The starting design is a 68-residue helical minibinder for the alkaline phosphatase synthesis transcriptional regulatory protein SphR, or possibly one domain of it. Modelling finds no reliable way for it to sit on this target. All structures and effects described here are computed, with designs judged at the predicted interface, and none is measured.

Target sequence: MAIRDGKTVDLTAKEYDLIELLMRNPRRVYSRENLMNVVWGYAYAGDYRTVDVHIRRLREKLEKNPAEPEYIMTKWGVGYYFKG

Starting design: DDEIREEFIEMFLEFLRQMRKNGSKESLEEYIRKMKEFVEKNRKKVSKVVMFFWRFFLSFTRSVLERQ

In silico complex, binder last:
């Protein structure tokens, strides 16, 4: 098992809001658009790739092996969910 | 079983909230102890799902404690 150097578990506010939403609603698949609207707000004019970046950062901070996630999952073509 | 899982998730999320508020090292260590006691008290009732989240929690807290 690879040990990550100086791993931080300091979550930004958006990272926290994202994982909270997913964990409280296990097995519910959220699209990138849905996650953007709920976490960043319906008036947010950002790129939906922002969601992908935050999911990657959450996996890097919370998953044992981010390349093979056990909790924060992708449903390809649909979105993201917490396995729960 | 589901109730124990939900309580564990709530405790974990509260731990994350305390970290966001820049909680003290003592506060974080106390919270880790409470979660450990929760798992020990419910050891016979703990499902594979709770143990799954417990392993997740241990990996997470190791990183936090190493920053101290």
């Amino acid at each position: 098992m690879a040990i990550r150097d100086g791993k931080t578990v300091d979550l930004t506010a958006k990272e926290y809001d994202l994982i909270e939403l997913l964990m409280r609603n296990p097995r519910r698949v959220y699209s990138r658009e849905n996650l953007m609207n709920v976490v960043w707000g319906y008036a947010y004019a950002g790129d939906y790739r922002t969601v992908d970046v935050h999911i990657r950062r959450l996996r890097e901070k919370l998953e044992k092996n981010p390349a093979e996630p056990e909790y924060i999952m992708t449903k390809w073509g649909v979105g993201y969910y917490f396995k729960g | 079983d589901d109730e124990i899982r939900e309580e564990f998730i709530e405790m974990f999320l509260e731990f994350l909230r305390q970290m966001r508020k820049n909680g003290s090292k003592e506060s974080l260590e106390e919270y880790i102890r409470k979660m450990k006691e929760f798992v020990e008290k419910n050891r016979k009732k703990v499902s594979k799902v709770v143990m799954f989240f417990w392993r997740f929690f241990l990996s997470f807290t190791r990183s936090v404690l190493e920053r101290q």

Each design makes a few swaps in the best binder so far, called the parent sequence, and is compared with it.

Q: Binder Phe56 and Ser63, both in helix 3, have no defined partners. What do F56Y and S63Q do?

A: This design is expected to be a weaker binder. Both new side chains can form hydrogen bonds, but the binder remains unplaced, so no contact explains the decline. The parent sequence stays.

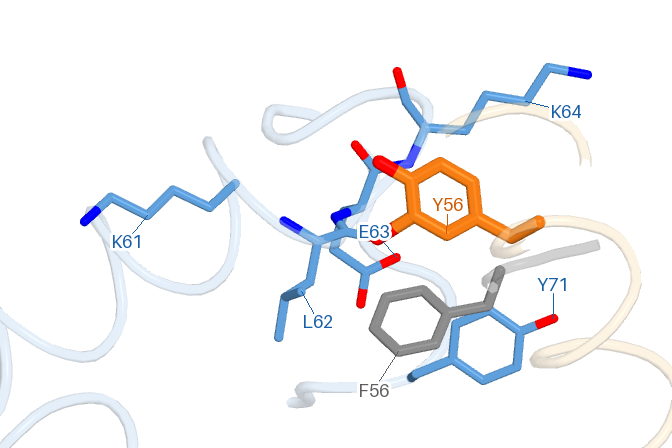
F56Y near target Leu62 and Tyr71, with the old side chain gray, the new one orange and target residues blue. Throughout, dashed lines are the polar contacts of just the one model drawn; the text follows the consensus of the predictions, so the two can differ.

Q: What about L13I in helix 1 and R67A in helix 3, where neither old residue has an established contact?

A: Predicted affinity is about the same. Moving a branch in one side chain and removing a charge from another leaves the pose uncertain, and neither swap is kept.

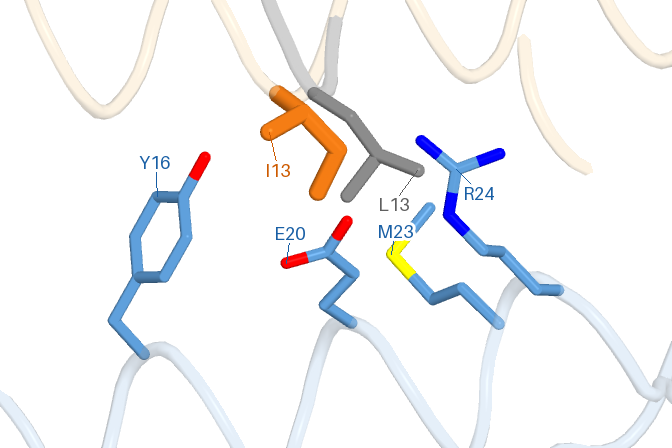
L13I beside target Tyr16, Glu20, Met23 and Arg24.

Q: Binder Arg17 in helix 1, and Phe60 and Ser63 in helix 3, also lack known partners. How do R17N, F60Y and S63K fare?

A: Together they are predicted to diminish binding. With the placement still unresolved, none can be singled out, and all are dropped.

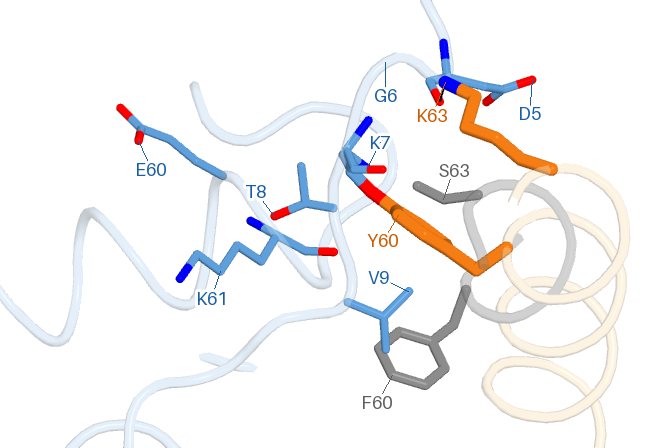
F60Y and S63K near target Lys7, Val9 and Lys61.

Q: Suppose the same unplaced Arg17 and Phe60 are changed by R17Y and F60Q. What follows?

A: Predicted affinity decreases, and no dependable pose appears. This design and the previous one both make position 60 more polar, but both also remove Arg17, so the cause is open. The parent sequence stands.

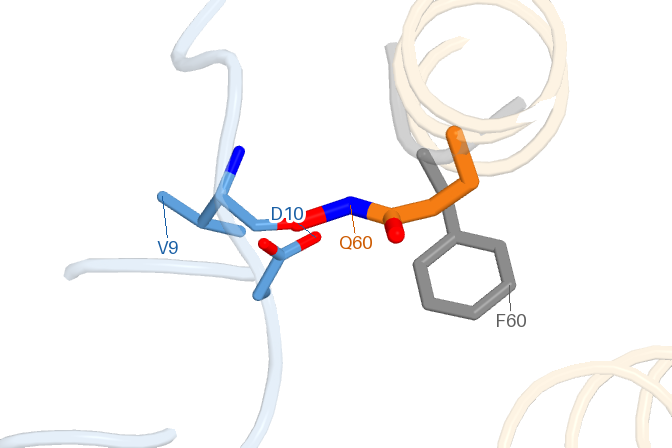
F60Q near target Val9 and Asp10, with the old binder laid onto the new pose.

Q: Binder Arg20 in helix 1 and Arg67 in helix 3 have no assigned contacts. What is the effect of R20Y and R67M?

A: The pair is expected to reduce affinity and is set aside. Positive charges give way to greasier side chains, but there is no trustworthy interface to explain the result.

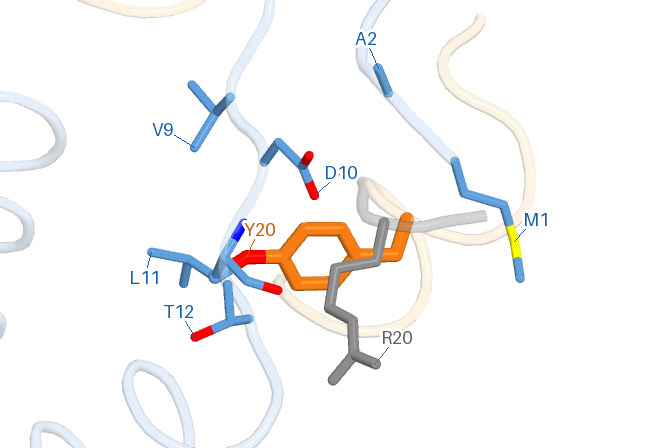
R20Y near target Val9, Asp10 and Leu11, with the old binder laid onto the new pose.

Q: Binder Glu7 and Arg20 in helix 1, and Phe53 in helix 3, have no settled partners. What comes of E7Q, R20P and F53Y?

A: This design is expected to be a stronger binder and becomes the parent sequence. It also adopts a well-defined pose. Binder Tyr53 lies against target Met23 and Phe82 and hydrogen-bonds to the backbone of Met23. Binder Pro20 grazes target Val9, while Gln7 makes no lasting contact. Tyrosine keeps the ring and adds a hydroxyl, which plausibly fixes its position on a greasy surface, although the three swaps share the credit.

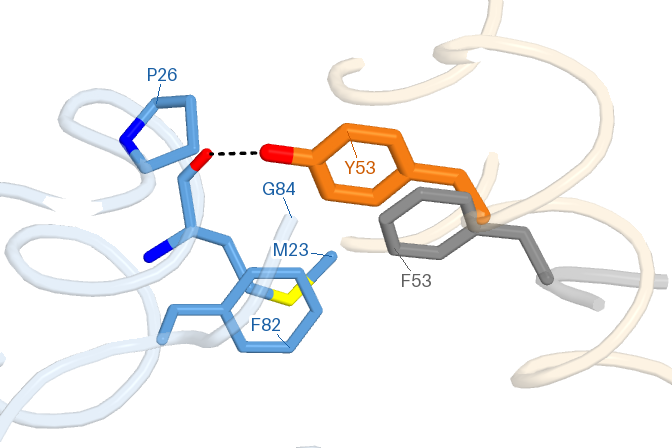
F53Y with target Met23, Pro26 and Phe82.

Q: In helix 1, binder Ile9 brushes target Met23 and Arg24, Leu13 rests against target Tyr16, Glu20 and Arg24, and Pro20 grazes target Val9. What do I9Y, L13Q and P20F do?

A: They are predicted to be severely damaging and are discarded. The defined pose is lost. Glutamine may cover the target helix less well than leucine, or the new rings may crowd the interface.

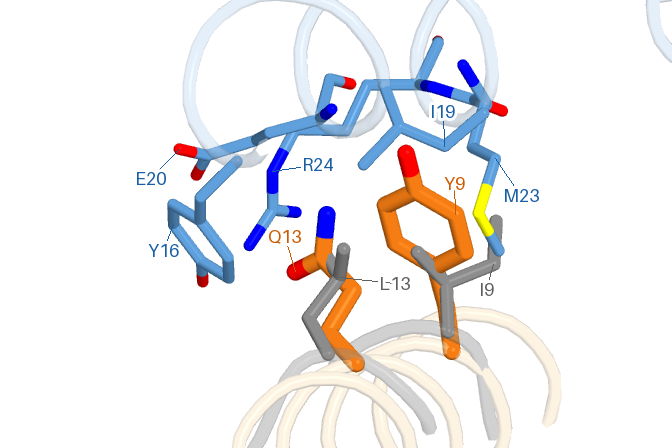
L13Q and I9Y near target Tyr16, Glu20, Met23 and Arg24, with the variant laid onto the earlier pose.

Q: Binder Ile9 lightly meets target Met23 and Arg24, loop residue Asn22 has no regular partner, and Phe56 nestles against target Leu62, Tyr71 and Phe82. How do I9A, N22H and F56Y fare?

A: Predicted affinity decreases sharply, so the parent sequence stays. The binder can no longer be placed reliably. Alanine offers less nonpolar surface at position 9, and a hydroxyl at 56 may find no partner in that hydrophobic patch.

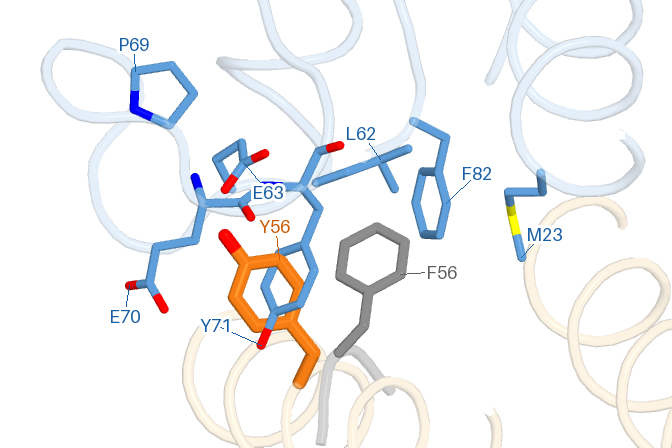
F56Y among target Leu62, Tyr71 and Phe82, with the variant laid onto the earlier pose.

Q: With binder Ile9 at the edge of target Met23 and Arg24, and Phe56 on that same patch, what happens with the nonpolar swaps I9F and F56I?

A: This design is expected to be a much weaker binder and is dropped. Its pose becomes uncertain. Hydrophobicity alone seems insufficient: a ring may be the wrong shape at 9, or isoleucine may fail to fill the space at 56.

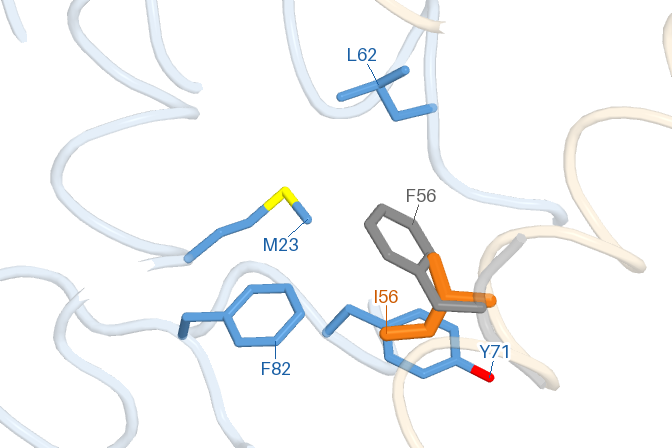
F56I among target Met23, Leu62, Tyr71 and Phe82, with the variant laid onto the earlier pose.

Q: Binder Lys41 in helix 2 has no consistent contact, while Phe60 leans on target Val9 and Leu62. What do K41R and F60V bring?

A: They are predicted to boost binding, and both enter the parent sequence. Binder Arg41 still has no partner on the target, and Val60 keeps Leu62 but gives up Val9. A smaller nonpolar side chain may let helix 3 settle more comfortably, though an indirect effect of Arg41 cannot be excluded.

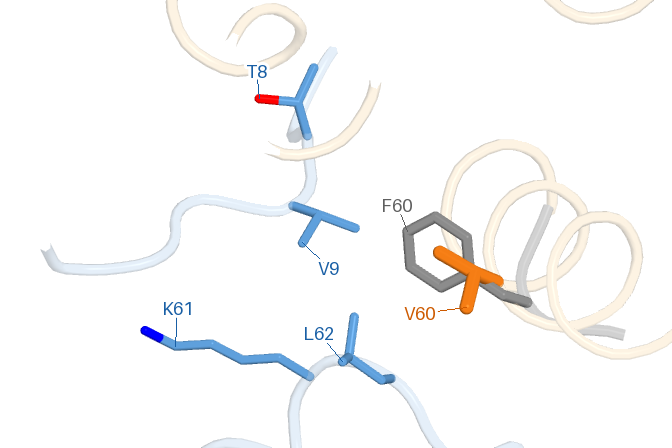
F60V near target Val9 and Leu62.

Q: Binder Glu6 in helix 1 just reaches target Arg24, and Arg67 lies along target Ile3 and Lys7. What follows from E6F and R67K?

A: The pair is predicted to be tolerated, with essentially no change, and is not kept. Binder Phe6 holds no contact, and Lys67 only skims target Asp5. The original contacts at these peripheral positions appear to contribute little here.

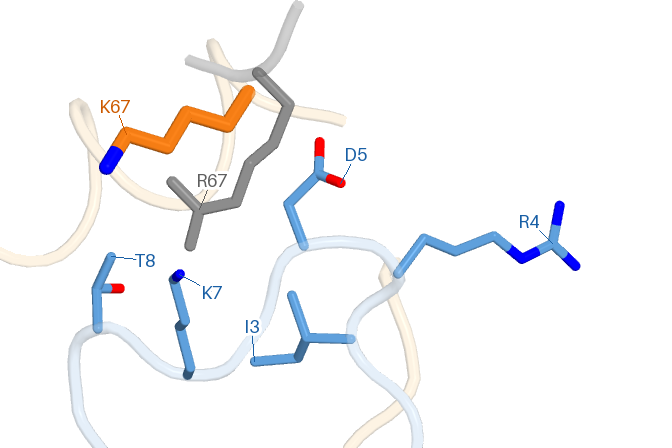
R67K near target Ile3, Asp5 and Lys7.

Q: What if binder Glu6, with its light touch on target Arg24, changes by E6A, while Leu28 in helix 2, which has no target partner, changes by L28F?

A: The swaps are expected to reduce affinity and are left behind. Neither new residue engages the target, and binder Phe52 loses its contact with target Phe82. Since the previous design gave up Glu6 without a net cost, the bulkier Phe28 may be shifting the binder's helices, but that is not isolated.

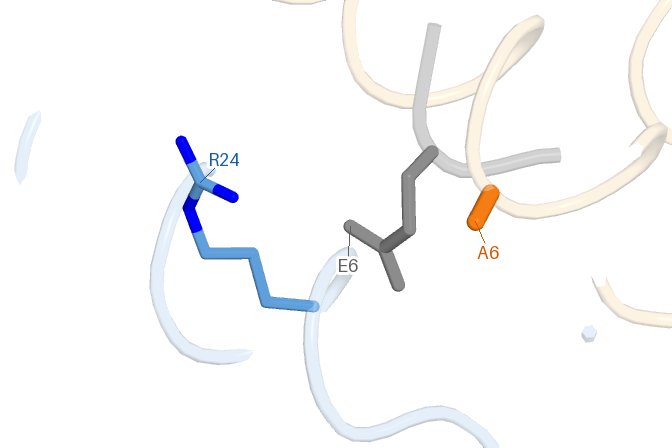
E6A opposite target Arg24.

Q: Binder Tyr53 hydrogen-bonds to the backbone of target Met23 and contacts Met23 and Phe82, while Phe56 covers target Leu62, Tyr71 and Phe82. What do Y53F and F56V do?

A: They are predicted to diminish binding greatly, and the parent sequence remains. No reliable pose survives. One swap removes the hydroxyl and the other a broad ring, probably loosening neighboring anchors at once.

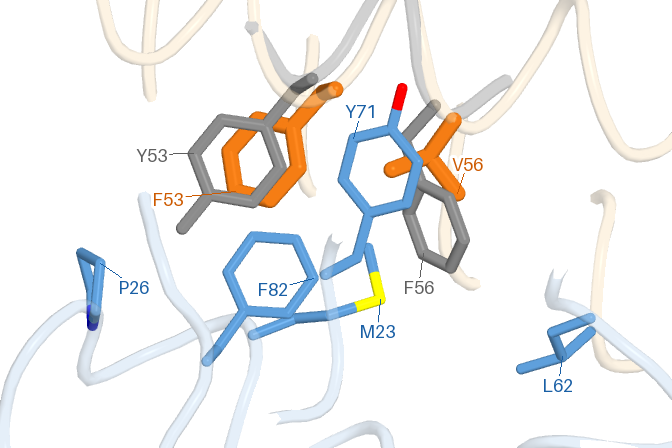
Y53F and F56V near target Met23, Leu62, Tyr71 and Phe82, with the variant laid onto the earlier pose.

Q: Binder Gly23 in a loop and Ser63 in helix 3 make no persistent contact, and Arg67 lies along target Ile3 and Lys7. How do G23S, S63M and R67A fare?

A: Predicted affinity increases, and all three join the parent sequence. Binder Met63 reaches target Leu62 and Glu63, Ala67 sits against target Gly6 and Lys7, and Ser23 remains without a partner. Methionine plausibly extends the nonpolar face of helix 3, whereas the polar glutamine and lysine tried there came in less favorable, unplaced designs. Alanine may also ease charge repulsion near target Lys7. The individual contributions are unknown.

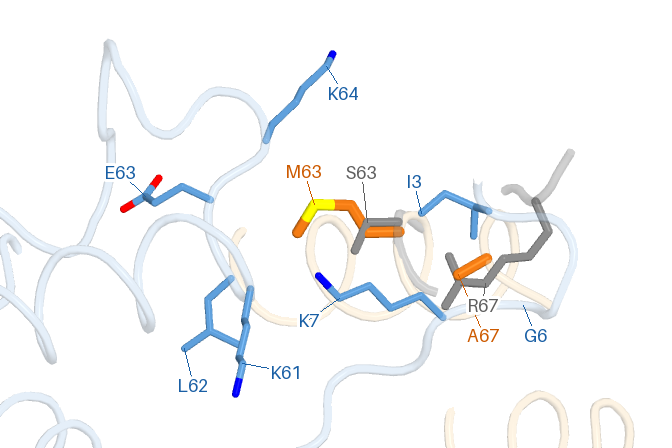
R67A and S63M near target Gly6, Lys7, Leu62 and Glu63, with the old binder laid onto the new pose.

Q: Binder Glu10 in helix 1 forms a salt bridge with target Arg24, and Val49 in helix 3 has no stable contact. What is the effect of E10D and V49E?

A: They are predicted to be advantageous and are carried into the parent sequence. The shorter Asp10 keeps the bridge, Glu49 forms a new one with target Arg27, and binder Ile9 now rests against target Arg24. The added charge pair and a closer seating of helix 1 are both plausible reasons.

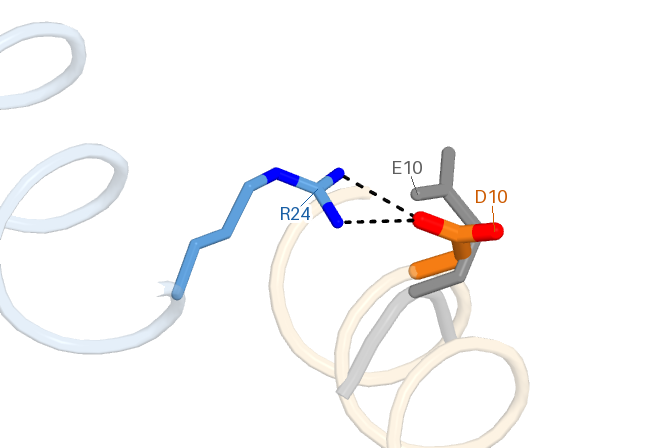
E10D with target Arg24.

Q: In helix 1, binder Ile9 rests against target Arg24 and Phe12 against target Met23. What do I9K and F12R do?

A: Predicted affinity decreases steeply, and neither is kept. The pose is no longer dependable. Positive charges replace nonpolar side chains, probably repelling target Arg24 and leaving Met23 poorly covered.

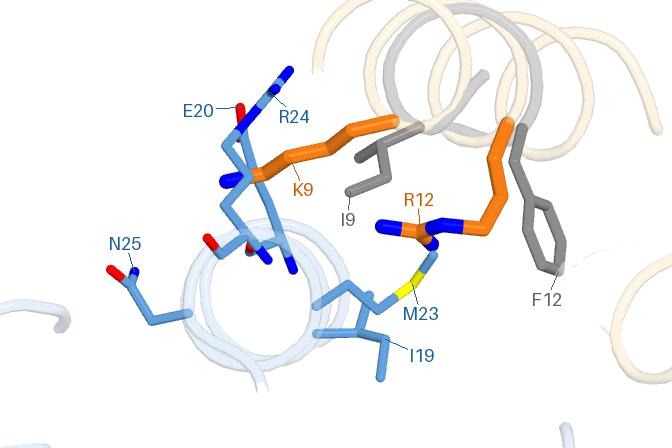
F12R and I9K near target Glu20, Met23 and Arg24, with the variant laid onto the earlier pose.

The best design overall carries E7Q, E10D, R20P, G23S, K41R, V49E, F53Y, F60V, S63M and R67A. It has a confidently modelled interface and is expected to be a far stronger binder than the starting design.

Final design: DDEIREQFIDMFLEFLRQMPKNSSKESLEEYIRKMKEFVERNRKKVSKEVMFYWRFFLSVTRMVLEAQ

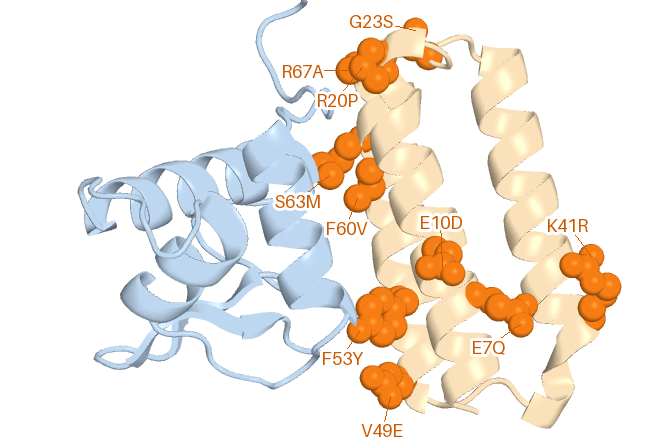
The final complex, with the target pale blue, the binder pale orange and side chains that differ from the start as orange spheres.

The predictions favor a hydrophobic center built from binder helices 1 and 3. In helix 3, aromatic Phe52, Tyr53 and Phe56 gather around target Phe82, with Phe52 and Phe56 also meeting target Tyr71, and Tyr53 hydrogen-bonding to the backbone of target Met23. Nonpolar Phe56, Val60 and Met63 cover target Leu62. In helix 1, nonpolar Ile9, Phe12 and Leu13 meet target Arg24, Met23 and Tyr16, respectively. Acidic side chains suit the rim, where binder Glu6 and Asp10 pair with target Arg24, and Glu49 with target Arg27.

The predictions weigh against replacing binder Ile9 or Phe56, removing the hydroxyl of Tyr53, or putting polar or positively charged side chains on the nonpolar face of helix 1. Those swaps always came with others, so these cautions rest on patterns across designs rather than on any residue tested alone.